# Reading a minibinder interface on LAMTOR3

The binder covers a surface formed by an exposed strand of the target, an adjoining loop and nearby helices. The target is Ragulator complex protein LAMTOR3 isoform X1 from Gamasina, possibly one domain of it.

Target: MIALAEFEHVILQDVREQLQRMIKRVDGLNSIVFTDRDGVPVVKVSRNSQDQGFGFAKAEQMACSIASLTQAGRLQMGRPKYVISCKDSSQLICFNENQVFVHLFASSAATTGMLLCLEKELTALASDLSRVIDNS

Starting 84-residue minibinder: MIFAVYEIEDPDSGKEYKVAIPIESEEDIEYGKKLAKEVLEKKSVKVERDYSEEEVKVLKDIYSGSPGLKVEFEGNKIKSLSLQ

Folding the sequences together gives this model.
Amino acid sequence: MIALAEFEHVILQDVREQLQRMIKRVDGLNSIVFTDRDGVPVVKVSRNSQDQGFGFAKAEQMACSIASLTQAGRLQMGRPKYVISCKDSSQLICFNENQVFVHLFASSAATTGMLLCLEKELTALASDLSRVIDNS
Amino acid sequence: MIFAVYEIEDPDSGKEYKVAIPIESEEDIEYGKKLAKEVLEKKSVKVERDYSEEEVKVLKDIYSGSPGLKVEFEGNKIKSLSLQ
Repeated sequence: MIALAEFEHVILQDVREQLQRMIKRVDGLNSIVFTDRDGVPVVKVSRNSQDQGFGFAKAEQMACSIASLTQAGRLQMGRPKYVISCKDSSQLICFNENQVFVHLFASSAATTGMLLCLEKELTALASDLSRVIDNS
Repeated sequence: MIFAVYEIEDPDSGKEYKVAIPIESEEDIEYGKKLAKEVLEKKSVKVERDYSEEEVKVLKDIYSGSPGLKVEFEGNKIKSLSLQ
């Protein structure tokens, strides 16, 4: 019999590894964070040493992005798929799959269109994570 | 600057399109929903909202990743959105 906690650990490790490969593949992509609807990180991966310089601002940006998507609301059709925040030298792209919110932190040098091309891969990972969260 | 991006799918062709607008309020989110619906229904829509040079720069980048949508620019202004 395989314990449920052991399956959750394997899933989280696989998600982290795939996110790291995405970061290496896309120049300018600095961090990917999966959160719940309250903005609490569930999985966070970053290109090395970048975690330390921008931590507080990232938390506020994620909360604002979640609020924007949530206020887009309850309508079935026409709600935005993404919210993108652009400031000086940075971008934050936010979307959700069920209760899992995906955040991409990138420099302004990264092409926004290229970042959006990661959606299908990220959605699949978020869906896997959403099932783990629902079971707990 | 904050942008909302809407995905629409033409049920006849199965093609997907992205429509993006800058937002500052809930009213802008509703405008974006209406614009995306109009583009799908009318196939070509004039953009009557003025955007800043910086906003257009980001919109050009977003639309470069959405080849099914024809975006007519006039300098740094967006004039129309059309399905191809």

All structures and binding outcomes here are computed, not measured. Each trial makes one substitution in the reference, the best design so far.

## Trial 1: F3V

Binder F3, in strand 1, shares backbone hydrogen bonds with target I84 and rests against target C86. What does valine do here?

Prediction: F3V scores far below the reference and cannot be placed reliably. Valine suits strands, but may be too small to replace the ring.

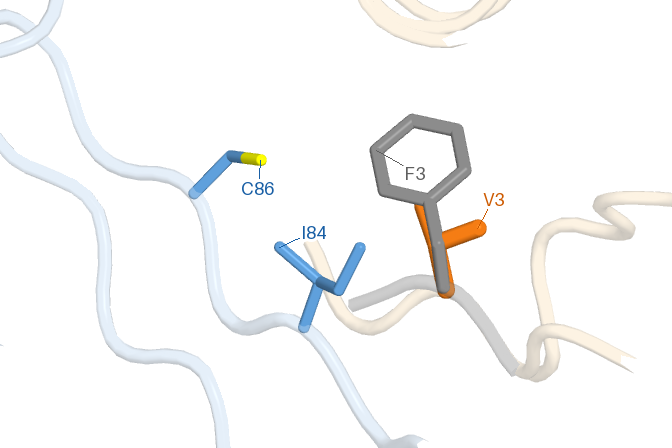
F3V near target I84 and C86, with the old side chain gray, the new one orange and target residues blue. The close-ups each come from a single predicted structure, whose polar contacts are dashed; the text follows the consensus of the predictions, so the two can differ.

## Trial 2: M1I

Binder M1 begins strand 1, pairing its backbone with target C86. How does isoleucine compare?

Prediction: The modelled interface deteriorates, and the binder's position becomes uncertain. Flexible methionine may fit this strand end better than a branched side chain.

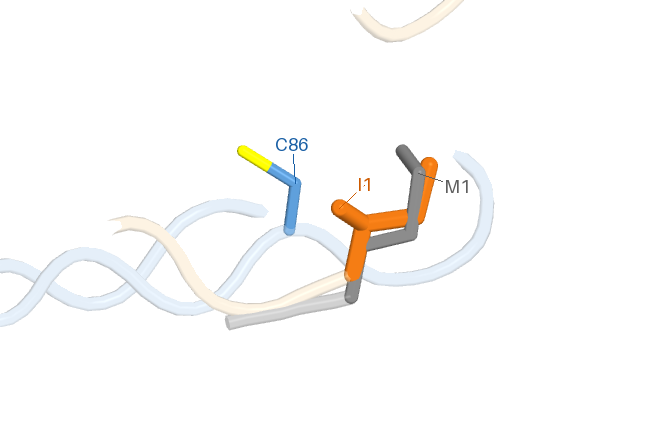
M1I beside target C86.

## Trial 3: K33E

Binder K33, in helix 1, lies against target L75 and G78. What follows from reversing its charge?

Prediction: Predicted affinity is essentially unchanged. E33 keeps only the L75 contact, suggesting that charge matters little here.

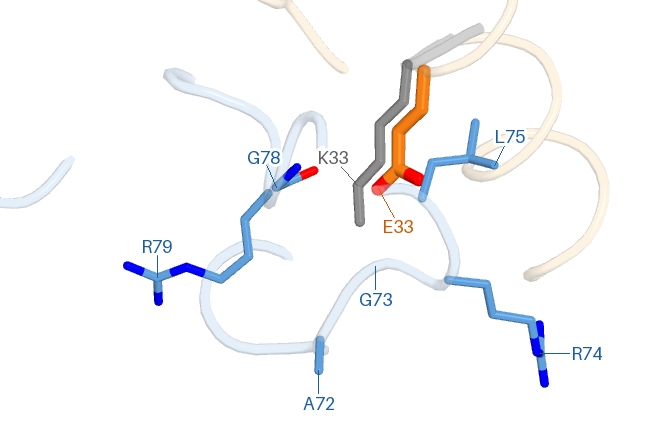
K33E with target A72, L75, G78 and R79.

## Trial 4: V5I

Binder V5, in strand 1, pairs with the backbone of target K81 and Y82 and contacts Y82 and I84. What does an extra carbon do?

Prediction: V5I is predicted to destabilize the complex greatly, and no dependable arrangement emerges. The larger side chain may crowd the paired strands.

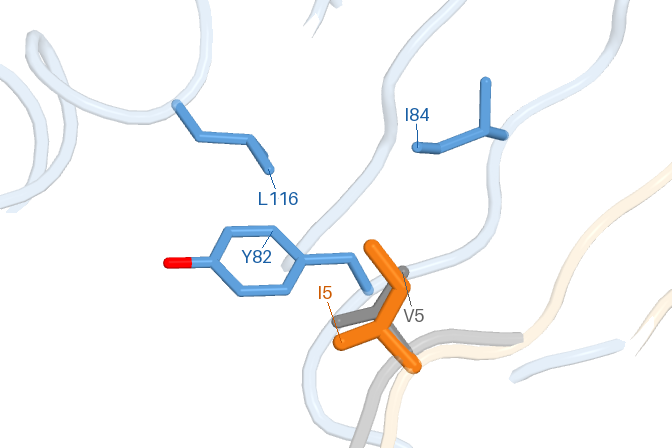
V5I with target Y82, I84 and L116.

## Trial 5: E30Y

Binder E30, in helix 1, only grazes target L75. How does an aromatic ring fare?

Prediction: E30Y scores level with the reference. Y30 meets target M77 and binder E26 meets L75, but binder D61 loses its hydrogen bonds and packing with target T112. Gains and losses may cancel.

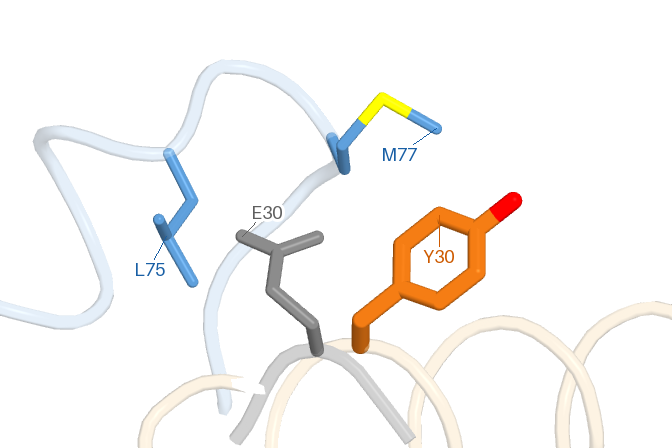
E30Y near target L75 and M77.

## Trial 6: I29F

Binder I29, in helix 1, sits against target A72. What happens with phenylalanine?

Prediction: The modelled interface improves, and I29F enters the reference. F29 reaches target P80 as well as A72, while binder M1 settles against target C86. The broad ring probably covers this nonpolar patch more fully.

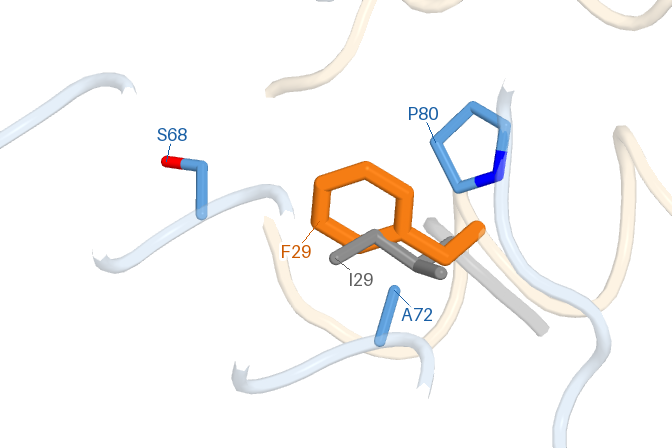
I29F with target S68, A72 and P80.

## Trial 7: D61E

Binder D61, in helix 2, contacts target T111 and T112 and hydrogen-bonds to T112, including its backbone. What does a longer acid do?

Prediction: Predicted affinity is much lower. E61 merely brushes target T112 and G113. At this helix start, where backbone amides can welcome a carboxylate, glutamate probably overshoots.

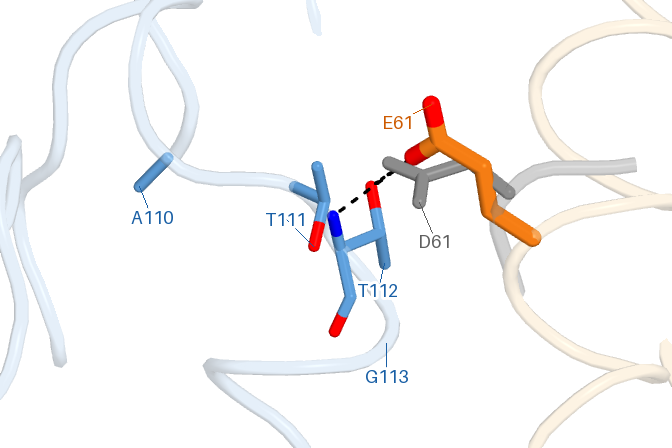
D61E beside target A110 through G113.

## Trial 8: K33R

In the current reference, binder K33 contacts target M77 and G78 and hydrogen-bonds to the backbone of target Q76. How does arginine compare?

Prediction: The two designs score alike. R33 keeps the packing and bonds to the M77 backbone instead, apparently an even exchange.

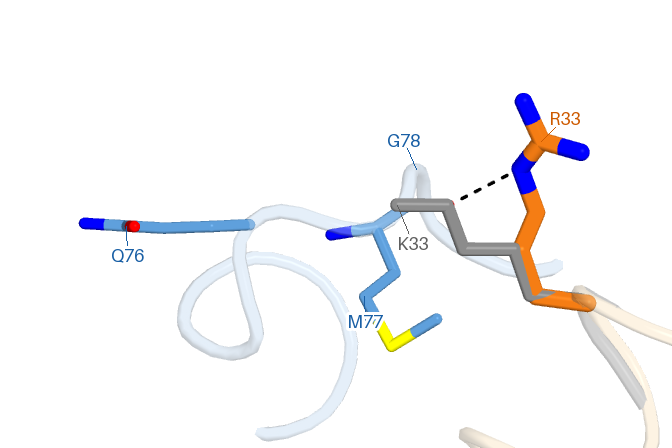
K33R with target Q76, M77 and G78.

## Trial 9: E7R

Binder E7, in strand 1, lies against target K81 and near the like charge of target E119. What does a positive charge bring?

Prediction: E7R scores below the reference. R7 forms a salt bridge with E119 but brings its charge close to K81, which it still contacts. That repulsion may outweigh the new pairing.

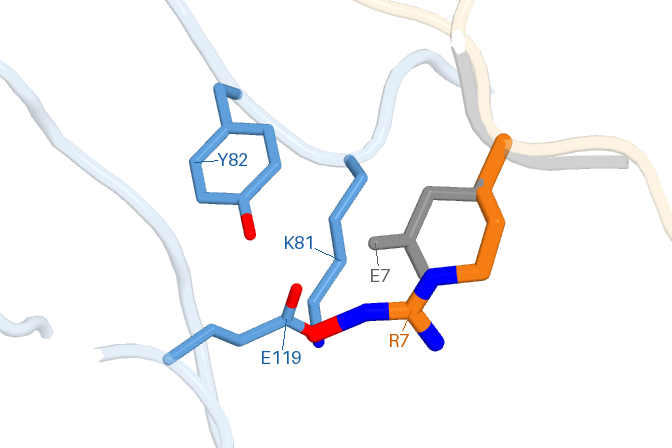
E7R with target K81, Y82 and E119.

## Trial 10: Y6Q

Binder Y6, in strand 1, rests on target R79 and P80. What happens when glutamine replaces the ring?

Prediction: Y6Q is predicted to stabilize the complex and is carried forward. The binder shifts, and Q6 contacts target L75 and P80.

Binder E7 gains backbone pairing with target R79 and no longer lies near E119. Binder F3 and I23 meet target I84 and S68, respectively, while binder M1 and V5 lose side-chain contact with C86 and I84. The slimmer residue may let the strands pair further.

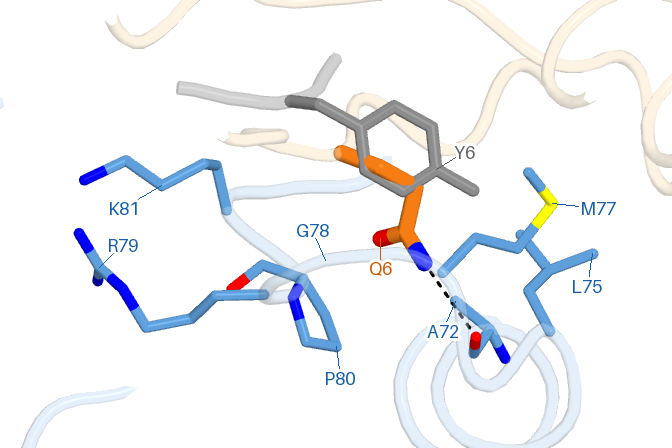
Y6Q with target A72, L75 and M77 through K81.

## Trial 11: V5L

Binder V5 still pairs with target K81 and Y82, its side chain against Y82. How does leucine fare?

Prediction: The modelled interface deteriorates sharply, although L5 keeps the pairing and adds target I84 and L116. Binder M1 and I62 also gain contacts, but F3 loses target I84, and D61 loses the packing and backbone hydrogen bond it now has with target G113. As with isoleucine, extra bulk seems poorly accommodated.

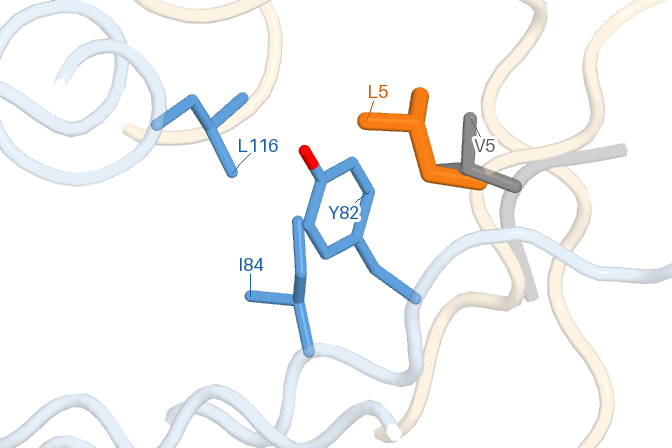
V5L with target Y82, I84 and L116.

## Trial 12: E7D

Binder E7 now pairs with the backbone of target R79 and lies against K81. What does a shorter acid do?

Prediction: Predicted affinity is lower, even though D7 keeps both interactions and adds a salt bridge with K81. The contacts do not explain this, though aspartate generally suits strands less well.

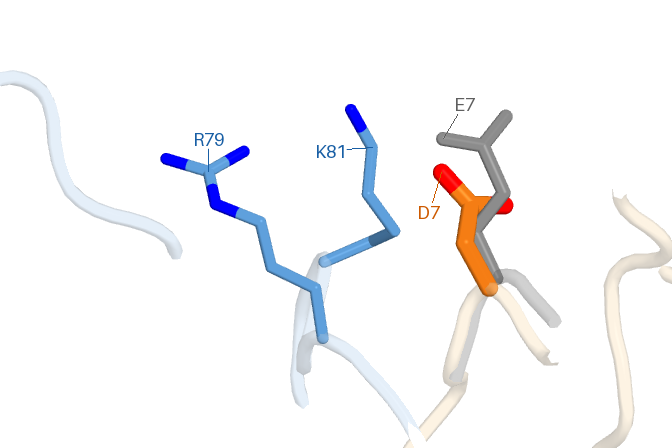
E7D near target R79 and K81.

## Trial 13: K57Y

Binder K57, in helix 2, makes only glancing contact with target S108. What does tyrosine do here?

Prediction: K57Y scores far below the reference. Y57 finds no lasting partner, and the binder shifts, losing packing between its F3 and target I84 and between its D61 and target G113. The damage appears indirect.

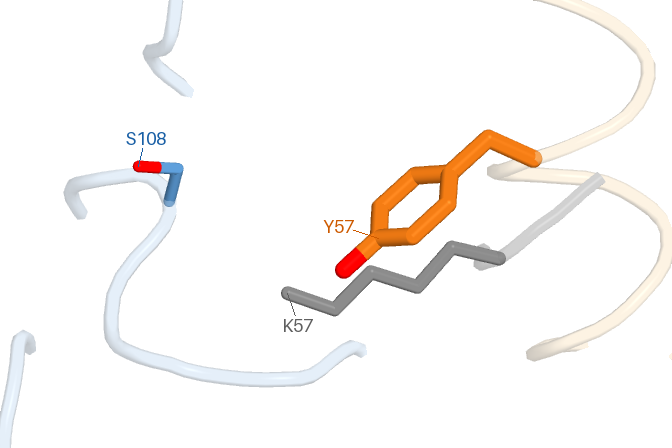
K57Y near target S108.

## Trial 14: I2T

Binder I2, in strand 1, lightly touches target S68, I84 and S85. How does a polar side chain compare?

Prediction: The modelled interface is about as good as before. T2 hydrogen-bonds to S85, perhaps just repaying the cost of removing its hydroxyl from water. The reference keeps I2.

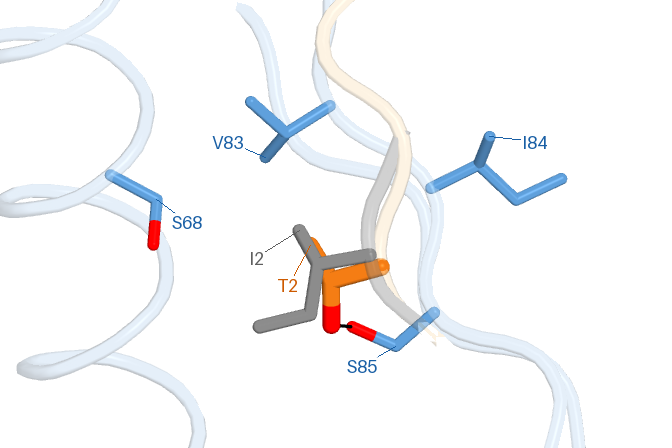
I2T with target S68, V83, I84 and S85.

## Trial 15: F3V

Binder F3 now meets target I84 through both backbone and side chain. How does valine fare in this setting?

Prediction: F3V is again predicted to destabilize the complex severely. V3 keeps the backbone pairing but loses the packing, and binder D61 loses its hold on target T112 and G113. Binder E7 gains a salt bridge with target K81 and binder I62 meets I84, yet neither appears to replace the ring's support.

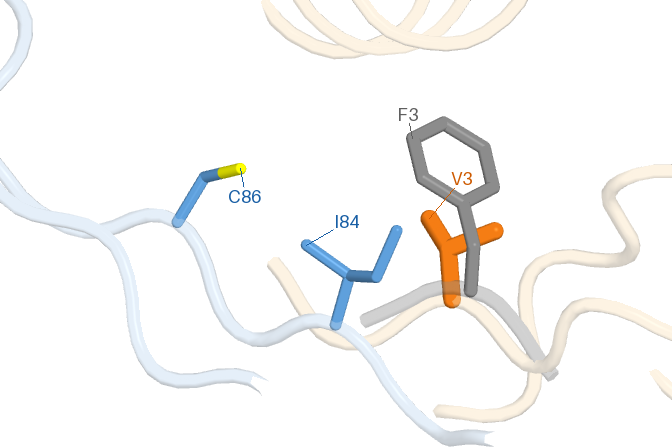
F3V with target I84 and C86.

## Trial 16: I8V

Binder I8, in strand 1, skims target M77 and G78. What does removing a carbon do?

Prediction: Predicted affinity is higher, and I8V joins the reference. V8 settles against M77. Binder M1 and K18 gain contact with target C86 and K81, respectively, and binder E24 forms a salt bridge with target K87, while binder I23 leaves S68. The smaller residue may let the loop sit closer.

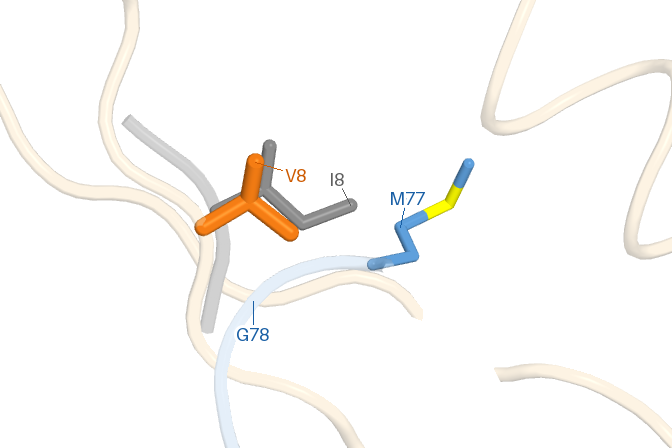
I8V beside target M77 and G78.

## What this target wants from a binder

The best design combines I29F, Y6Q and I8V. It scores far above the start, and its interface is predicted with confidence.

Final design: MIFAVQEVEDPDSGKEYKVAIPIESEEDFEYGKKLAKEVLEKKSVKVERDYSEEEVKVLKDIYSGSPGLKVEFEGNKIKSLSLQ

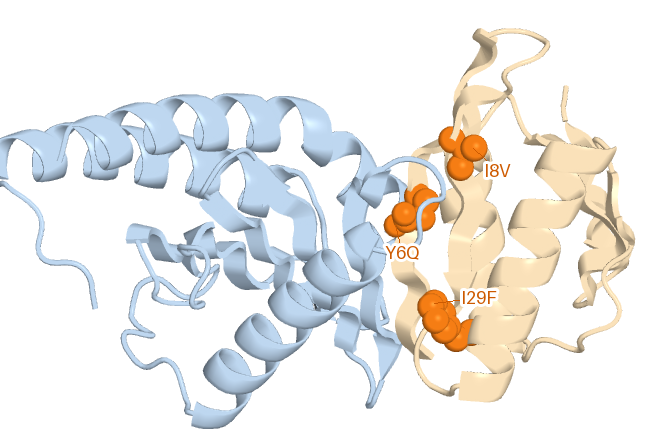
The final complex, with the target pale blue, the binder pale orange and side chains that differ from the start as orange spheres.

The predictions favor a binder strand whose residues 1, 3, 5 and 7 pair with the target backbone from R79 to C86. They prefer flexible methionine at 1, a large ring at 3, compact valine at 5 and glutamate at 7.

Facing the target loop around L75 and M77, they favor glutamine at 6, valine at 8 and phenylalanine at 29. In the final model, Q6 hydrogen-bonds to the backbone of target A72 and M77, and F29 rests on L75. At target T112 and G113, they favor a short aspartate at binder position 61.

Binder positions 2, 30 and 33 tolerate the substitutions tried. The models argue against isoleucine at 1, shrinking 3, enlarging 5, arginine or aspartate at 7, tyrosine at 57 and lengthening 61. An added salt bridge or nonpolar contact does not by itself mean higher predicted affinity.